Side-chain swaps in a minibinder against a prolyl 4-hydroxylase domain

The target is a prolyl 4-hydroxylase alpha subunit Fe(2+) 2OG dioxygenase domain-containing protein from Chromatiaceae.

Target sequence: MAVDRSKQKAVDDHDDNLINIAWLPHSDCINRLLASAFVELTDADFKRRSHFIDGRFENLYVEQDRLPGLSSVLQFALNQAGRVLHIEPNRLRIGFWLNAMEPGESTSVHSHEENDELLSGVYYVSVPRKSGNLVFHDGPLPRYFCPKPGMMLFFPPDLPHAVEQNQSKRLRLSVAFNIGLGA

Starting binder sequence: MRGDSDEDAVFEPLNPDELRQLIETIKQKRRDGEIDAEEYRDLMAAVLEELARAEARDRRRRRRRRRR

Every structure and outcome here is a computed prediction, and none has been tested in the laboratory.

Step 1. Each step alters the template, the best design so far, which for now is the starting binder. Its Asp42, in the second helix, grazes target Ser72. What follows from swapping Asp42 to Thr?

Prediction: The variant comes out level with the template. Thr42 brushes target Ser71 and Ser72, contacts probably too light to matter. Asp42 stays.

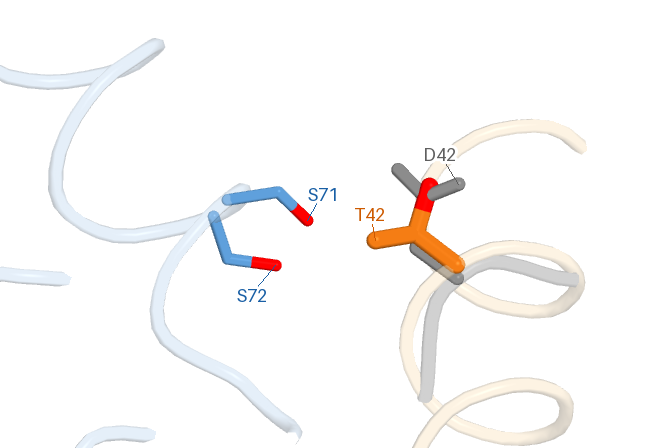
Asp42 to Thr beside target Ser71 and Ser72, with the old side chain gray, the new one orange and target residues blue. Only one of the repeated predictions is pictured each time, with dashes for its possible hydrogen bonds; the text counts only contacts that most of the models share.

Step 2. Binder Asp4, in a loop, has no lasting target contact, while Arg57, in the second helix, forms a salt bridge with target Glu40. What if Asp4 to Gly and Arg57 to Lys come together?

Prediction: Modelled binding is essentially unchanged. Gly4 makes no regular contact either, and Lys57 keeps the bridge, so either positive side chain seems to serve. Neither swap is kept.

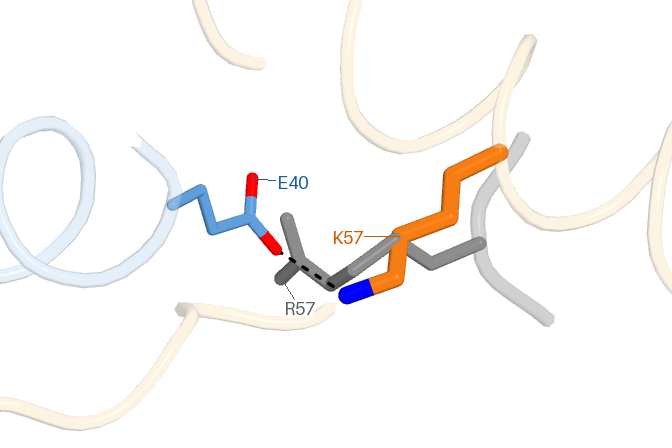
Arg57 to Lys, with target Glu40.

Step 3. Binder Arg2, in the opening loop, makes no consistent contact with the target. How does Arg2 to Asp fare?

Prediction: The two designs are about even. Asp2 just reaches target Arg170, apparently too loosely for the opposite charges to help. The template stands.

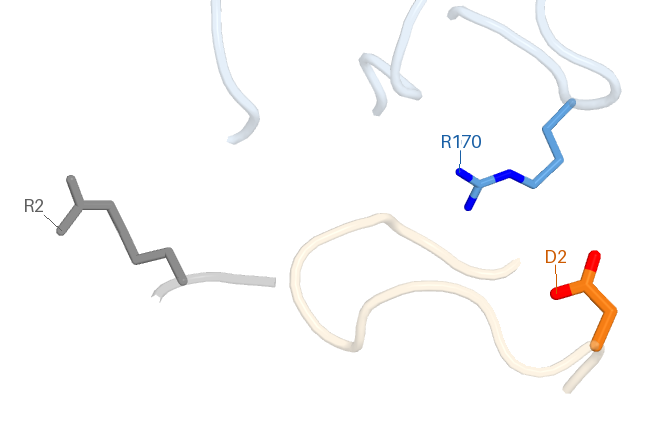
Arg2 to Asp near target Arg170, with the old binder overlaid on the new pose.

Step 4. Binder Phe11, a loop residue, lies against target Ala35, Phe38, Ser126, Leu171 and Leu173, a largely hydrophobic patch. What does Phe11 to Ile do?

Prediction: It makes no clear difference. Ile11 meets target Ala35, Val39 and Leu171, covering less of the patch with no evident cost. Phe11 is retained.

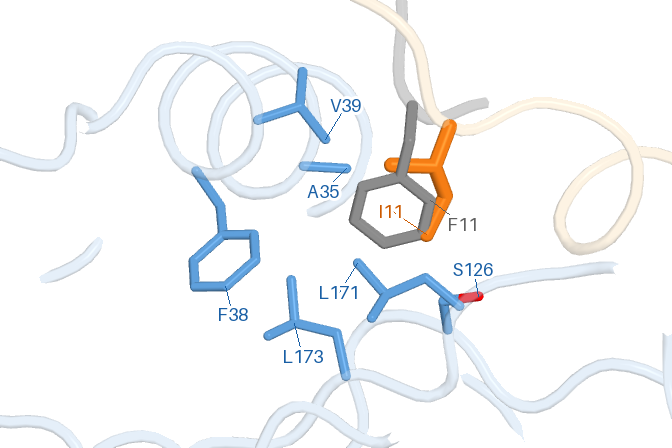
Phe11 to Ile, with target Ala35, Phe38, Val39, Ser126, Leu171 and Leu173.

Step 5. In the same loop, binder Pro13 rests against target Val39 and Glu40. What happens with Pro13 to Thr?

Prediction: The variant is predicted to bind more weakly. It cannot be placed on the target with confidence, so its contacts are unknown. Proline restricts the backbone, and its ring may have held the loop in a shape that fits. Pro13 stays.

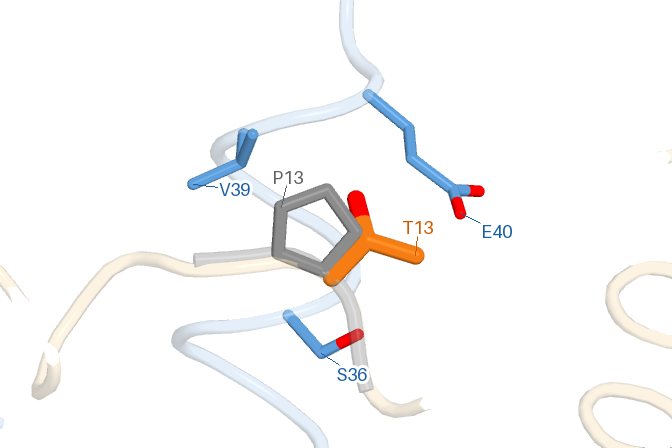
Pro13 to Thr, with target Ser36, Val39 and Glu40.

Step 6. Binder Arg53, in the second helix, leans on target Arg66, bringing like charges close. What comes of Arg53 to Glu?

Prediction: This design comes out behind, with no reliable placement on the target. Simple charge pairing would suggest the opposite. Perhaps arginine's long side chain supplies useful packing, but the cause is uncertain. Arg53 remains.

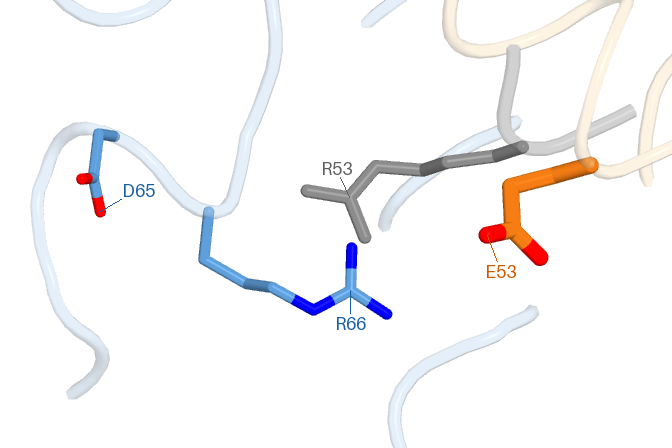
Arg53 to Glu, with target Asp65 and Arg66.

Step 7. The template's Phe11 still covers the hydrophobic patch around target Phe38 and Leu173. What about Phe11 to Ser?

Prediction: The result is roughly a tie. Ser11 only skims target Val39, and binder Glu50 now sits near the like-charged target Glu40. The contacts do not explain why losing the ring costs so little. The template keeps Phe11.

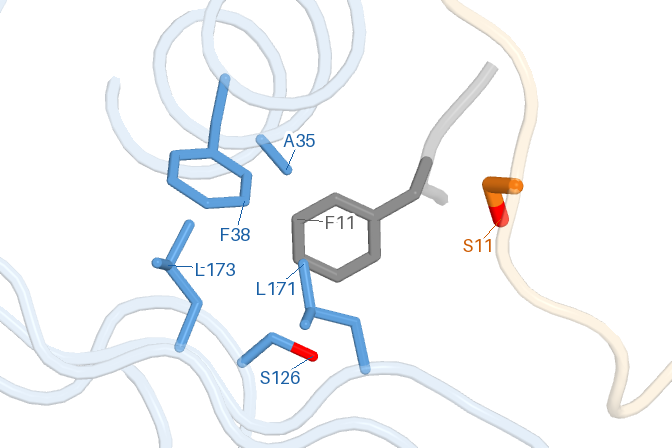
Phe11 to Ser, with target Ala35, Phe38, Ser126, Leu171 and Leu173.

Step 8. Binder Glu34, in the loop between the helices, lightly touches target His26. Where does Glu34 to Thr leave the design?

Prediction: It stays about where it was. Thr34 touches His26 just as lightly, suggesting that neither side chain contributes much. The swap is dropped.

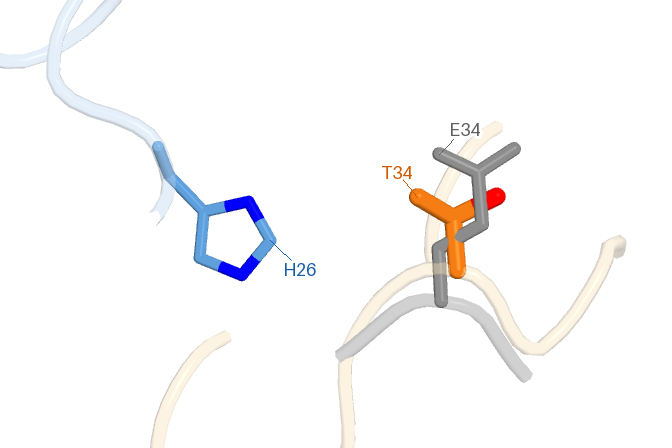
Glu34 to Thr, with target His26.

Step 9. Binder Ala46, in the second helix, sits against target Pro68. What is the effect of Ala46 to Ile?

Prediction: Computed binding hardly moves. Ile46 reaches both Pro68 and Gly69 of the target. Binder Glu12 gains a backbone hydrogen bond to target Ser36, while binder Glu50 loses its hydrogen bond to that serine, so gains and losses may cancel. Ala46 stays.

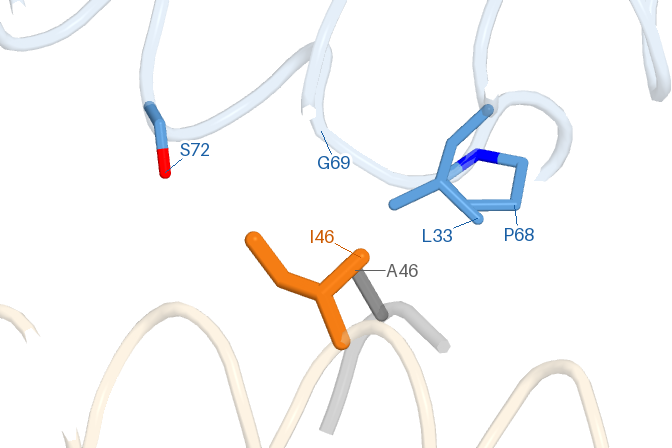
Ala46 to Ile, with target Leu33, Pro68, Gly69 and Ser72.

Step 10. Binder Lys29, in the first helix, makes glancing contact with target Cys29. How does Lys29 to Arg compare?

Prediction: The variant is predicted to bind more tightly and becomes the template. Arg29 hydrogen-bonds to target His26 and forms a salt bridge with target Asp28. The charge is unchanged, so the likely advantage is arginine's longer reach and broad guanidinium group, which can engage neighboring partners at once.

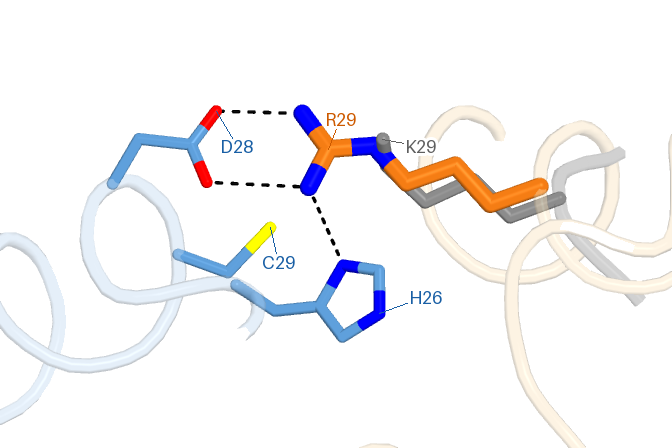
Lys29 to Arg, with target His26, Asp28 and Cys29.

Step 11. The methyl group of binder Ala46 still meets target Pro68. What does Ala46 to Gly bring?

Prediction: The variant is on a par with the template, although the binder shifts. Gly46 scarcely reaches Pro68. Binder Glu49 loses that proline, binder Phe11 loses target Phe38 and Leu173, and binder Glu50 approaches target Glu40. Why these losses go unpenalized is unclear. Ala46 is kept.

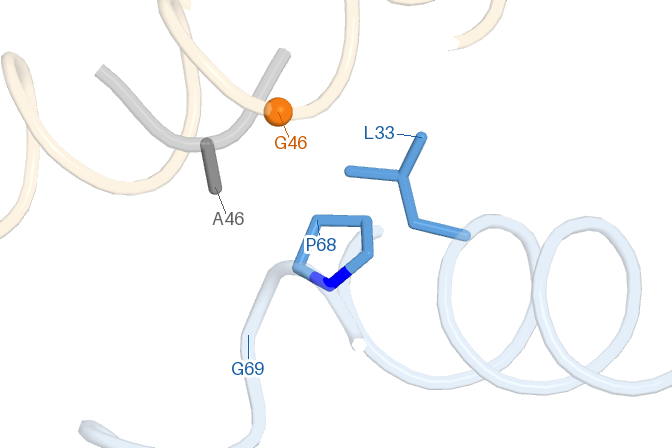
Ala46 to Gly, with target Leu33, Pro68 and Gly69.

Step 12. Binder Arg29 links target His26 and Asp28. What follows from Arg29 to Tyr?

Prediction: Tyrosine comes out behind. It lies against target His26 and Cys29, and binder Glu34 settles against His26 too, but the arginine's hydrogen bond and salt bridge are gone. With lysine also trailing arginine, the site seems to reward those polar links more than bulk or charge alone. Arg29 stays.

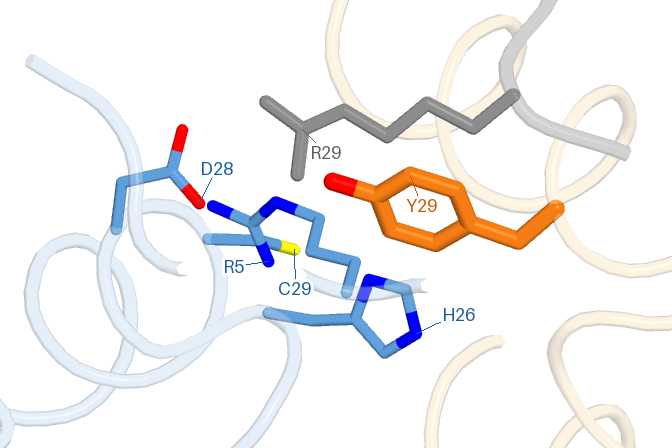
Arg29 to Tyr, with target Arg5, His26, Asp28 and Cys29.

Step 13. Binder Glu49, in the second helix, rests on target Pro68. What happens with Glu49 to Gln?

Prediction: The design comes out ahead, and Gln49 joins the template. It keeps the Pro68 contact and adds a hydrogen bond to the backbone of target Asp65, while binder Asp8 gains contact with target Pro128. An amide can donate a hydrogen bond where a charged carboxylate cannot, which probably explains the gain, perhaps helped by removing a negative charge near Asp65.

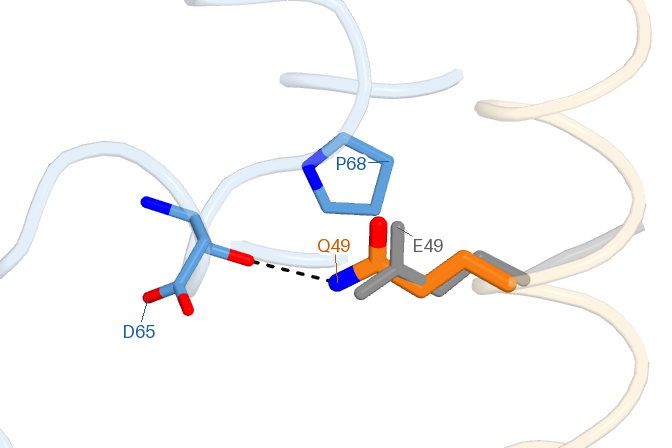
Glu49 to Gln, with target Asp65 and Pro68.

Step 14. Binder Ala9, in the opening loop, makes a backbone hydrogen bond to target Arg170. How does Ala9 to Pro fare?

Prediction: Tighter binding is predicted, and Pro9 is carried forward. The hydrogen bond disappears, but the ring nestles among target Asn31, Ala35, Val125 and Ser126, where a helix meets a strand. That packing, and possibly a stiffer loop, seems to outweigh the loss.

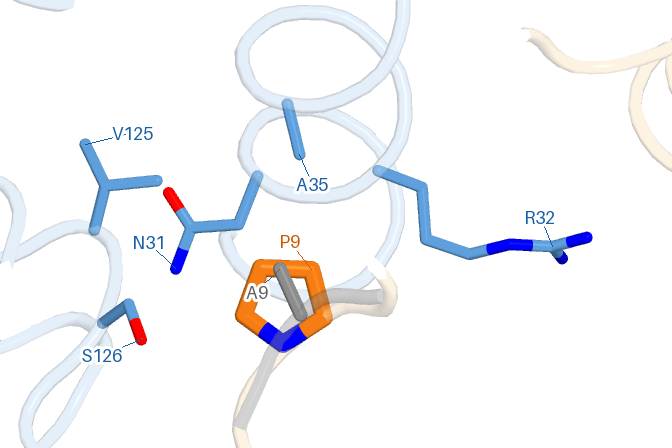
Ala9 to Pro, with target Asn31, Arg32, Ala35, Val125 and Ser126.

Step 15. In that loop, binder Asp8 contacts target Ser126, Val127 and Pro128, hydrogen-bonds to the Val127 backbone and forms a salt bridge with target Arg170. Binder Glu12 brushes target Ser36 and Val39. What comes of Asp8 to Asn together with Glu12 to Arg?

Prediction: The pair comes out ahead, and both swaps enter the template. Asn8 keeps the hydrogen bond and the contacts with Val127 and Pro128, while binder Asp6 takes over the bridge to Arg170. Arg12 touches the same residues as before, still lightly. The rearranged bridge or the less negative loop may help, but neither swap can be credited alone.

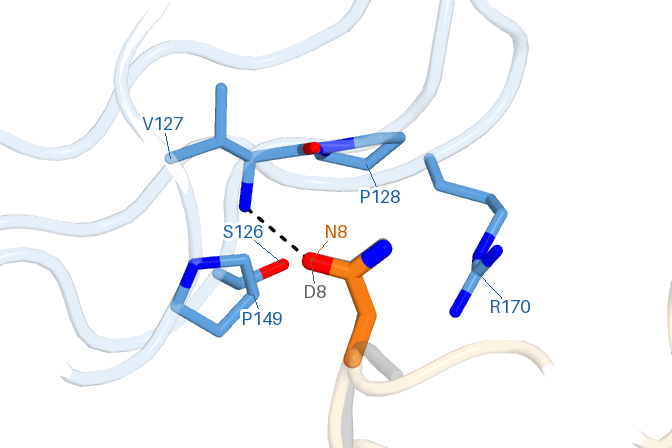
Asp8 to Asn, with target Ser126, Val127, Pro128, Pro149 and Arg170.

Step 16. Binder Val10, next along the loop from Pro9, grazes target Ala35. What does Val10 to Leu do?

Prediction: The variant is predicted to bind much more weakly. Leu10 presses against target Arg32 and Ala35, and binder Arg12 gains a backbone hydrogen bond to target Ser36. However, binder Asp6 loses its bridge to target Arg170, and binder Asn8 loses both its hydrogen bond to target Val127 and its contact with Pro128. The larger side chain probably pulls the preceding stretch of loop out of place. Val10 stays.

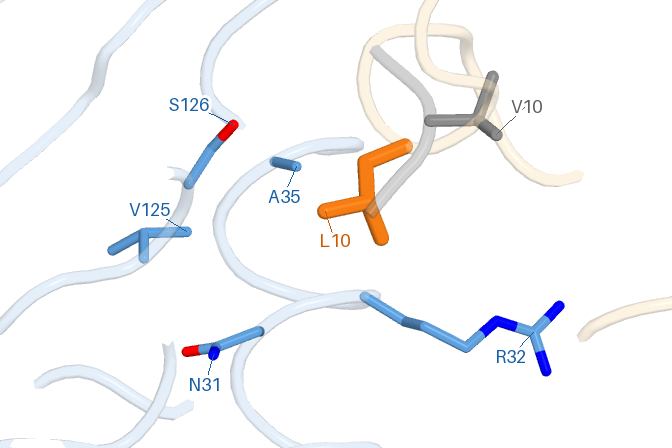
Val10 to Leu, with target Asn31, Arg32, Ala35, Val125 and Ser126.

The best design overall is the template from step 15, carrying Asp8 to Asn, Ala9 to Pro, Glu12 to Arg, Lys29 to Arg and Glu49 to Gln. It comes out far ahead of the start in the prediction, with a confidently modelled interface.

Final binder sequence: MRGDSDENPVFRPLNPDELRQLIETIKQRRRDGEIDAEEYRDLMAAVLQELARAEARDRRRRRRRRRR

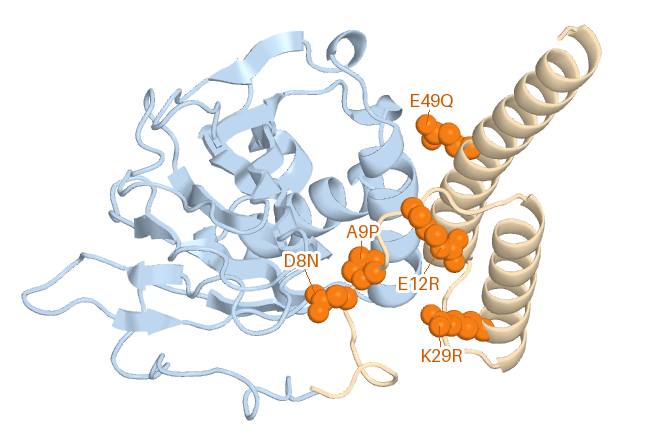
The final complex, with the target pale blue, the binder pale orange and side chains that differ from the start as orange spheres.

For this target, the predictions favor a well-seated opening loop. That means an acidic binder residue within reach of target Arg170, a hydrogen bond from position 8 to the target's Val127 backbone, and prolines at 9 and 13. Binder Phe11 covers the hydrophobic patch, although smaller side chains do about as well.

On the binder's helices, the predictions favor Arg29 for target His26 and Asp28, Gln49 for the target's Asp65 backbone, and Arg53 beside target Arg66. Either Arg or Lys at 57 pairs with target Glu40. Binder Leu22, Leu43 and Val47 supply hydrophobic contact along target Cys29, Ile30 and Leu33, but were never varied. Positions 2, 34, 42 and 46 tolerate the swaps tried. The predictions argue against Thr at 13, Glu at 53, Tyr at 29 and especially Leu at 10, where added contact comes with the loss of the loop's polar links.